A phenylalanine lay at the heart of the binding site on the Roadblock/LAMTOR2 domain-containing protein from Nitrosopumilales. Its backbone belonged to a β-strand available for pairing, while its ring adjoined a nonpolar patch on a neighbouring helix. A 76-residue minibinder was varied against this site. All structures and effects on binding were computational judgements drawn from predictions of the interface, and none was measured.

The target sequence was: MLGSVETEFGLILDGILRMEKNVRYAAICNKYGEITAHVLRDGVKLHLNEYETSKLIREAVSSWHYRHQLSFKLGEGKFALAVYEKLIRLTVPLNNENLLLLTLDGFENVPRIVATIQKLKKKHTNLFK

The starting binder sequence was: EPIIIIYETDGGANLDYYSSSDDDDSLSEEDVKAAVAIAFYLYLKDIKGMSDKEAIEVIKKNKDKLGNIKKIEKIV

In the starting model, the binder's second strand formed backbone hydrogen bonds from A13, L15, Y17 and S19 to the target strand between E76 and V83. Binder Y7, D16 and Y18 gathered around target R67, and the binder's loop residues D24 and D25 formed salt bridges with target K78, K121 and K122. The binder's first helix laid V32, V36, F40, Y43 and I47 across a surface that included target F79, P111, F107 and V83. Each trial was compared with the parent, meaning the best design up to that point.

In the first trial, G12→A with V32→I weakened the predicted association relative to the parent. Binder A12 settled against target Y84, which glycine had only grazed. In the first helix, I32 kept target F79 and P111 but lost V114, and binder V36 exchanged target P111 for F107. The larger isoleucine may have shifted the helix, although the two changes were not separated.

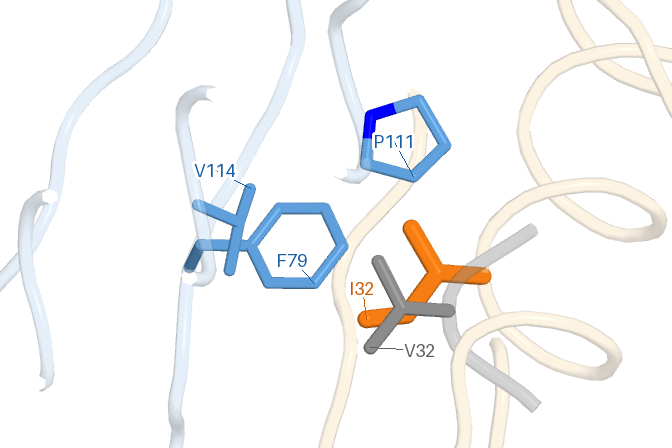
Binder V32→I beside target F79, P111 and V114, with the old side chain gray, the new one orange and target residues blue. Only one of the repeated predictions is pictured each time, with dashes for its possible hydrogen bonds; a bond that most other predictions lack is treated as absent in the text.

According to the prediction, the second variant, A13→L with D52→V, bound better than the parent. Binder L13 kept the backbone hydrogen bond to target V83, and position 52 in the second helix had no stable target contact before or after. Leucine suits strands somewhat better than alanine, but the contacts did not explain the gain. Both changes were carried forward.

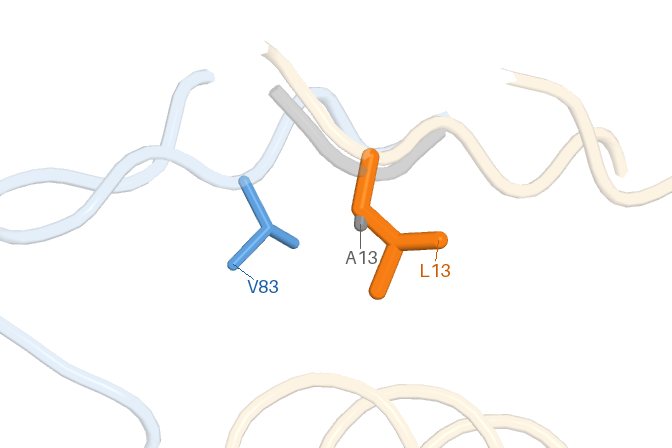
Binder A13→L beside target V83.

With Y43→A and N68→K in the third trial, the modelled interaction suffered greatly. Binder Y43 had rested against target V83, E85 and F107 and hydrogen-bonded to the E85 backbone. Alanine retained none of this, and binder I47 also lost E85. New packing by binder L15 and L27 on target F79 did not compensate. Since loop position 68 stayed out of contact, removal of the ring was the likelier cause.

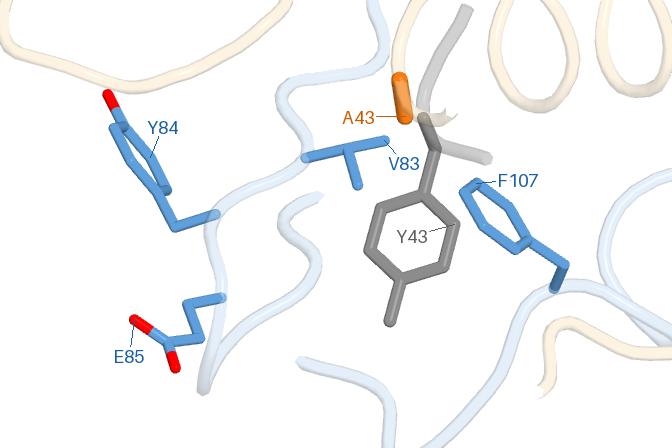
Binder Y43→A among target V83, Y84, E85 and F107.

The fourth pair, Y17→F and D25→E, was roughly neutral with respect to predicted affinity. Binder F17 preserved the backbone bonds and packing with target K78 and F79, suggesting that the hydroxyl contributed little. The longer E25 kept the salt bridge to target K122 and also lay against it. The parent was retained.

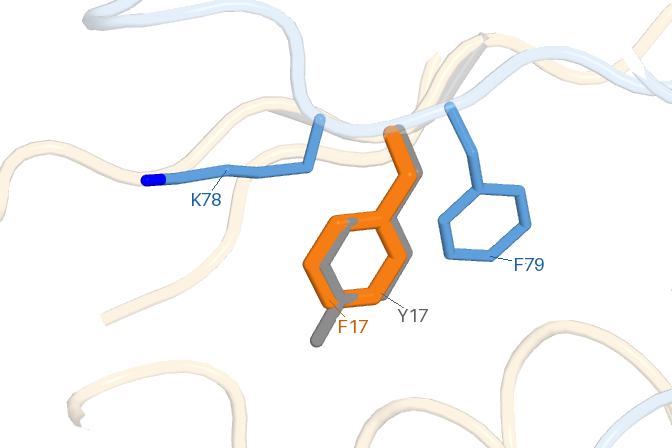
Binder Y17→F beside target K78 and F79.

Once L15→D and S19→L were introduced in the fifth trial, computed affinity was far lower. In the parent, these strand residues had made backbone bonds to target L81 and E76, respectively. The variant could not be placed reliably, so its contacts were unknown. Aspartate is charged and a poor strand former, and may have disrupted the pairing, though L19 could also have contributed.

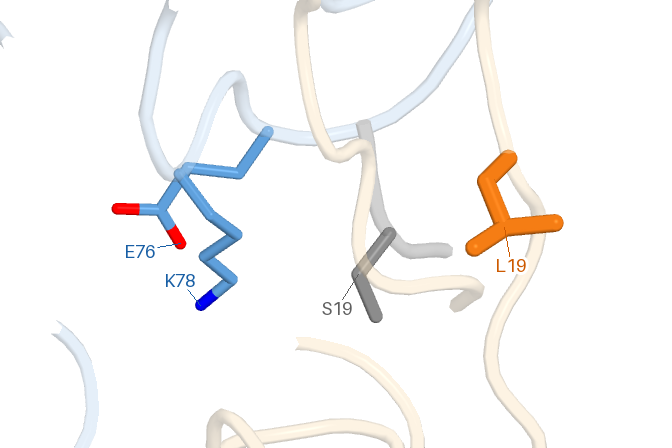
Binder S19→L near target E76 and K78, with the variant superimposed on the parent's pose.

In the sixth trial, L15→P with F40→S greatly weakened the predicted association. Again, no dependable binding arrangement emerged. Proline lacks the amide hydrogen used in strand pairing, which plausibly compromised the link to target L81, while serine could hardly replace the ring that had met target F107. Either change could have been responsible.

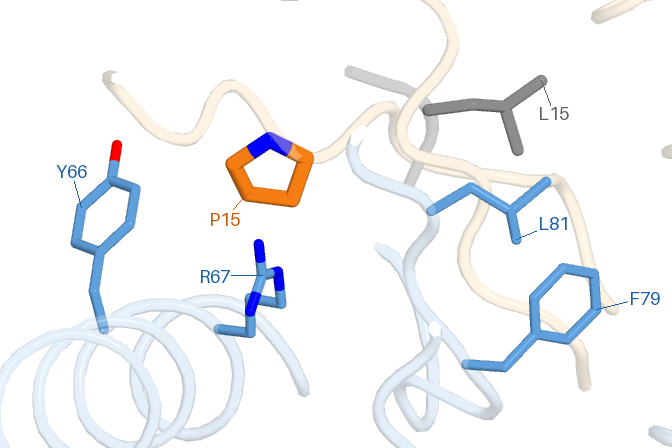
Binder L15→P near target Y66, R67, F79 and L81, with the variant superimposed on the parent's pose.

The seventh variant, L15→R with V32→A, was predicted to bind far worse than the parent. Its position on the target was uncertain. Arginine brought a bulky charge into the paired strand, and alanine shortened a side chain that had reached target F79, P111 and V114. All three replacements of binder L15 were consistent with a need for a nonpolar, strand-compatible residue, although none was tested alone.

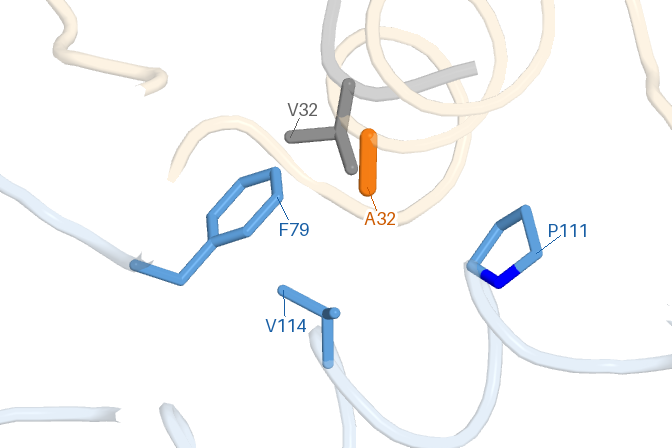
Binder V32→A beside target F79, P111 and V114.

With D22→Q and L27→M in the eighth trial, the modelled interaction was essentially unaffected. Binder Q22 and S21 gained hydrogen bonds to target K78 that involved the backbone, and M27 added target F79 to leucine's contacts with K78 and Q118. These extra loop contacts apparently offered little net advantage, and the parent stood.

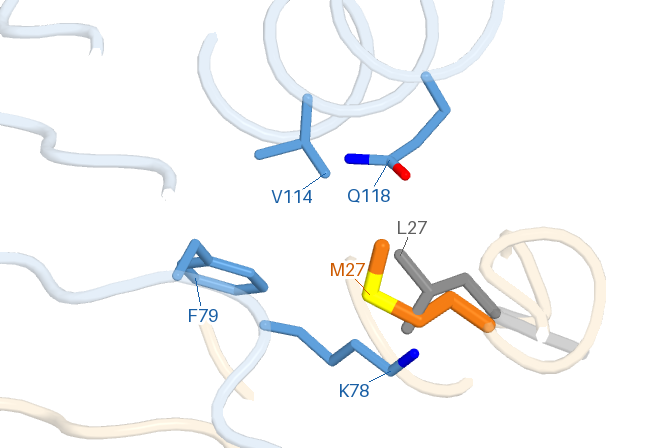
Binder L27→M among target K78, F79, V114 and Q118.

The ninth pair, S19→K and D22→R, was about neutral for predicted affinity. Binder K19 kept the backbone bond to target E76 and the packing on K78, whereas R22 lost aspartate's marginal contact. Binder D24 and D25 lost their salt bridges to the target lysines, which suggested that those bridges were not a major source of stability.

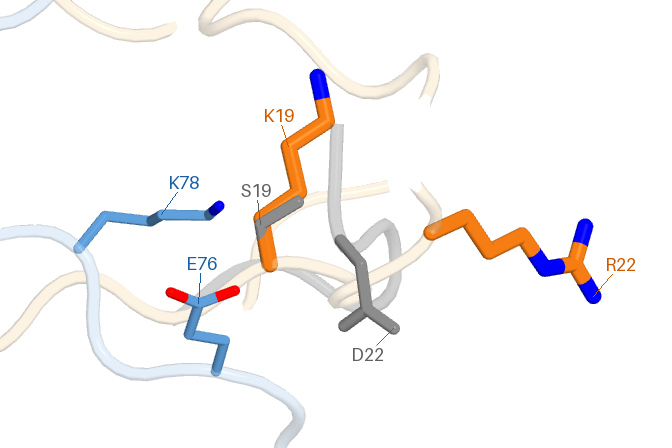
Binder S19→K and D22→R near target E76 and K78.

Once S19→D and Y43→F were in the sequence, in the tenth trial, computed affinity was nearly unchanged. Binder D19 made the same contacts as serine. F43 gave up the hydrogen bond to the target E85 backbone but still covered V83, E85 and F107. Set beside the alanine variant, this implied that the ring mattered more than its hydroxyl.

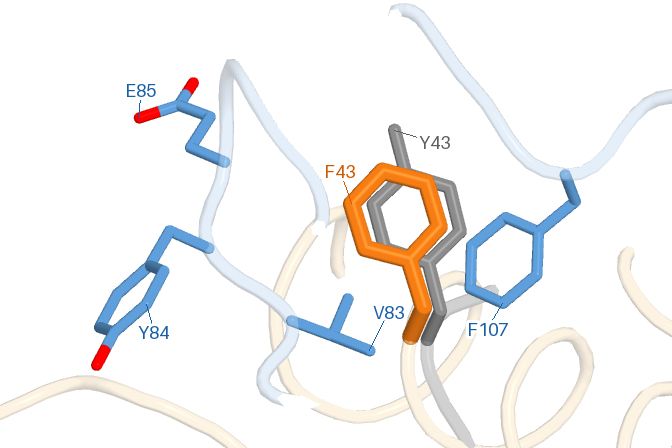
Binder Y43→F among target V83, Y84, E85 and F107.

In the eleventh trial, D23→L with I72→H did not appreciably alter the predicted association. Binder L23 lost a faint contact with target K78, and H72, unlike isoleucine, brushed target T116 and K119. Binder I75 reached target L120 and K123, and binder K65 formed a backbone bond with target N109. This wider footprint brought no evident benefit.

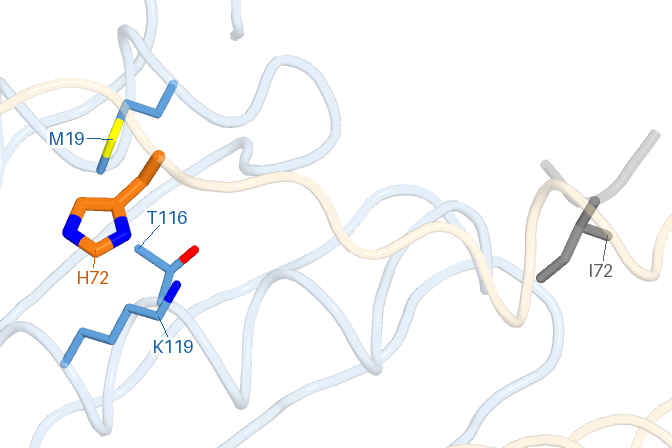
Binder I72→H near target M19, T116 and K119, with the parent binder superimposed on the new pose.

The twelfth variant, F40→E with I72→V, was predicted to bind much as the parent did. Binder E40 still lay against target F107, presumably through its methylene groups, and position 72 remained without a lasting contact. An aromatic ring at binder position 40 thus seemed dispensable in this background. Neither change was kept.

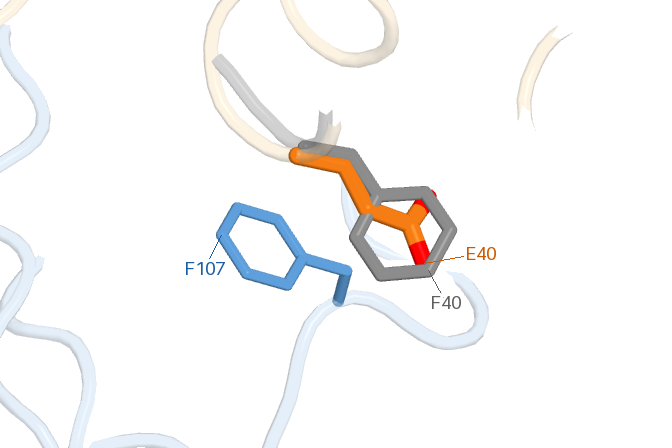
Binder F40→E beside target F107.

With G12→V and N62→Y in the thirteenth trial, the modelled interaction benefited. Where glycine had scarcely reached the target, binder V12 packed against target A82 and Y84. Binder Y62 met target E108, which asparagine had not engaged. Binder L13, V36 and L66 also gained packing on target V83, F107 and E108, respectively. A strand-favouring valine and a broad ring on the second helix plausibly tightened the fit, though their shares could not be resolved. This variant became the parent.

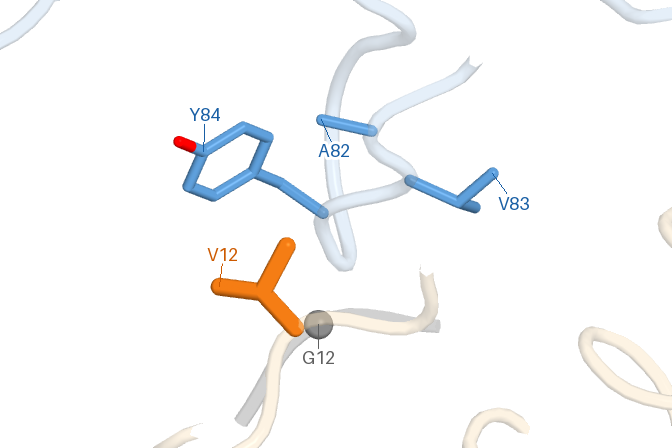
Binder G12→V beside target A82, V83 and Y84.

The fourteenth pair, D16→E and S19→D, was approximately neutral for predicted affinity against the new parent. Binder E16 kept the packing and salt bridge with target R67, and D19 preserved serine's contacts. Binder L15 gained packing on target F79 and L81, perhaps offsetting the loss of binder Y7's hydrogen bond to R67 and binder V32's contact with target V114.

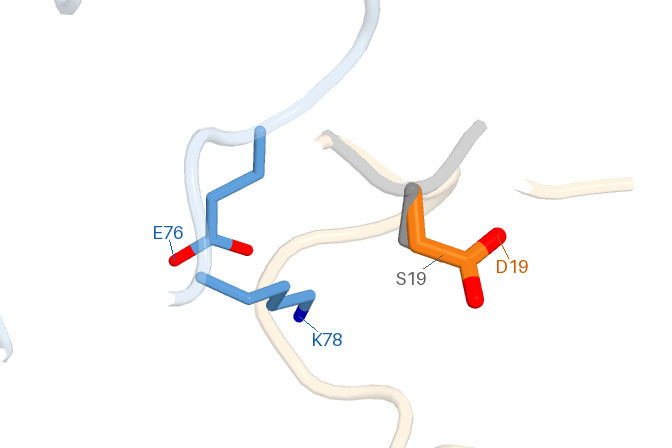
Binder S19→D beside target E76 and K78.

Once I47→L and Y62→L were introduced in the fifteenth trial, expected affinity was far lower. Binder I47 had touched target E85 and binder Y62 had touched target E108, but neither leucine held a contact. Binder Y43 also lost its packing on E85, as did binder K65 and L66 on E108. Side-chain shape therefore seemed to matter beyond hydrophobicity, at one or both positions.

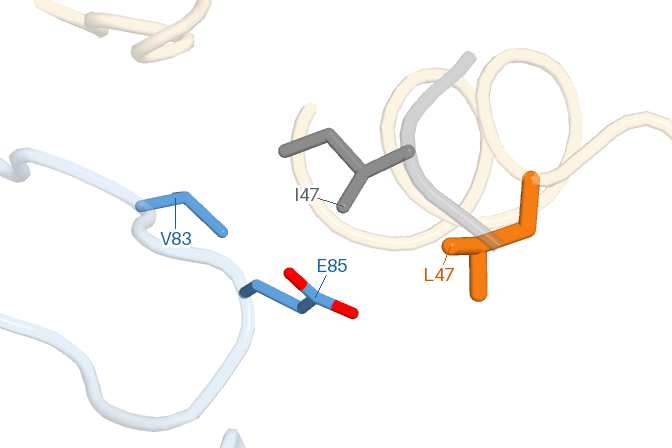
Binder I47→L beside target V83 and E85.

In the sixteenth trial, N14→F with D16→E left the predicted association about where it was. Binder F14 rested on target A82, which asparagine had only skimmed, and binder L15 gained packing on target L81. Binder E16 again held the salt bridge to target R67 while binder Y7 lost its hydrogen bond, suggesting that either acid could serve.

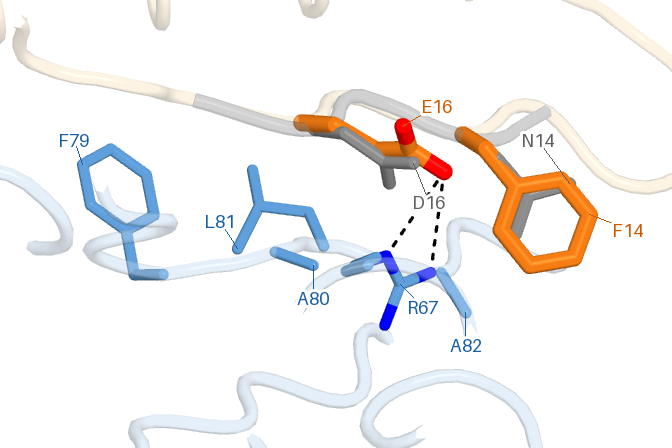
Binder D16→E and N14→F near target R67, F79, A80, L81 and A82.

According to the prediction, the seventeenth variant, N14→F with E29→L, bound about as well as the parent. Binder F14 again met target A82, L29 reached target P111 where glutamate had not, and binder L15 packed on target F79 and L81. Binder Y7 lost its bond to target R67 even with D16 intact. The added nonpolar contacts yielded no clear gain.

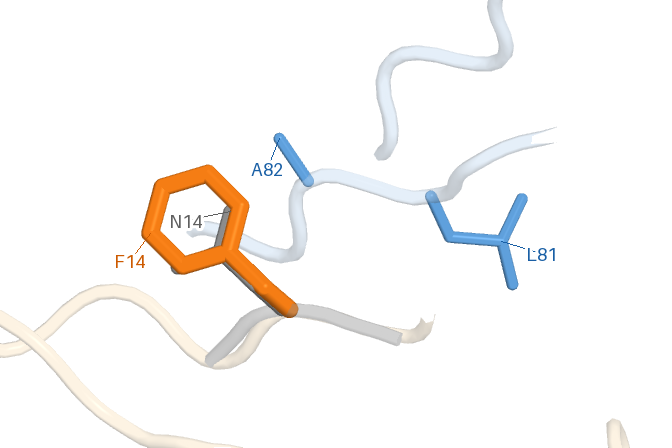
Binder N14→F beside target L81 and A82.

With S19→D and F40→E in the eighteenth trial, the modelled interaction suffered. Both positions kept their own contacts, but binder I47 lost target E85, and binder K65 and L66 lost target E108. Each change had been tolerated in other pairings, F40→E only in the earlier parent. An added negative charge near these target glutamates may have been harder to accommodate in the newer one, but the cause was not isolated.

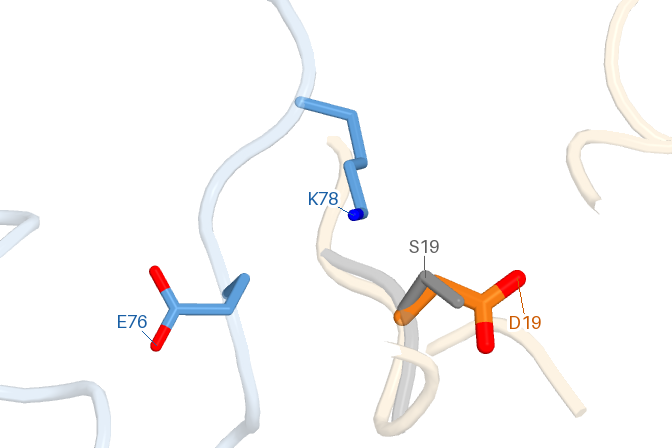
Binder S19→D near target E76 and K78.

The best design overall came from the thirteenth trial. It carried G12→V, A13→L, D52→V and N62→Y, had a confidently modelled interface, and was predicted to bind better than the starting binder.

Its sequence was: EPIIIIYETDGVLNLDYYSSSDDDDSLSEEDVKAAVAIAFYLYLKDIKGMSVKEAIEVIKKYKDKLGNIKKIEKIV

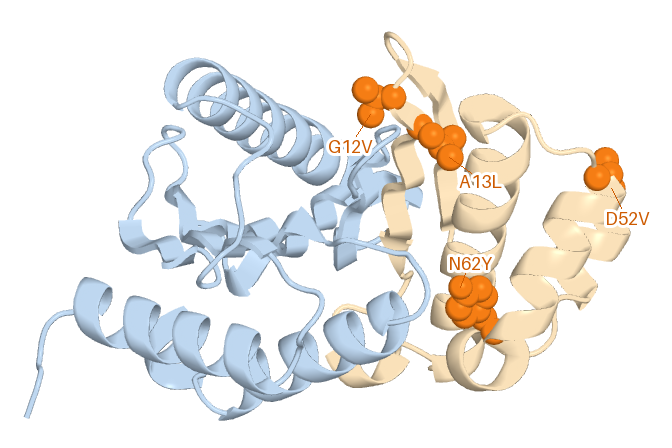
The whole final complex, with the target pale blue, the binder pale orange and side chains that differ from the start as orange spheres.

Taken together, the predictions favoured a binder strand paired with target E76 to V83, with leucine at binder position 15 and an aromatic residue at 17 against target F79. Valine at 12 and leucine at 13 each accompanied a gain, though neither was tested alone. On the binder's helices, the favoured side chains were valine at 32 for target F79, P111 and V114, an aromatic ring at 43 for target V83, E85 and F107, isoleucine at 47 for target E85, and tyrosine at 62 for target E108. Either acid at binder position 16 suited target R67, while binder position 19 and the following loop tolerated varied chemistry. Within the limits of paired changes, the predictions argued against charge or proline at binder position 15, resizing V32, removing the ring at 43, placing leucine at both 47 and 62, and introducing glutamate at 40 once V12 and Y62 were present.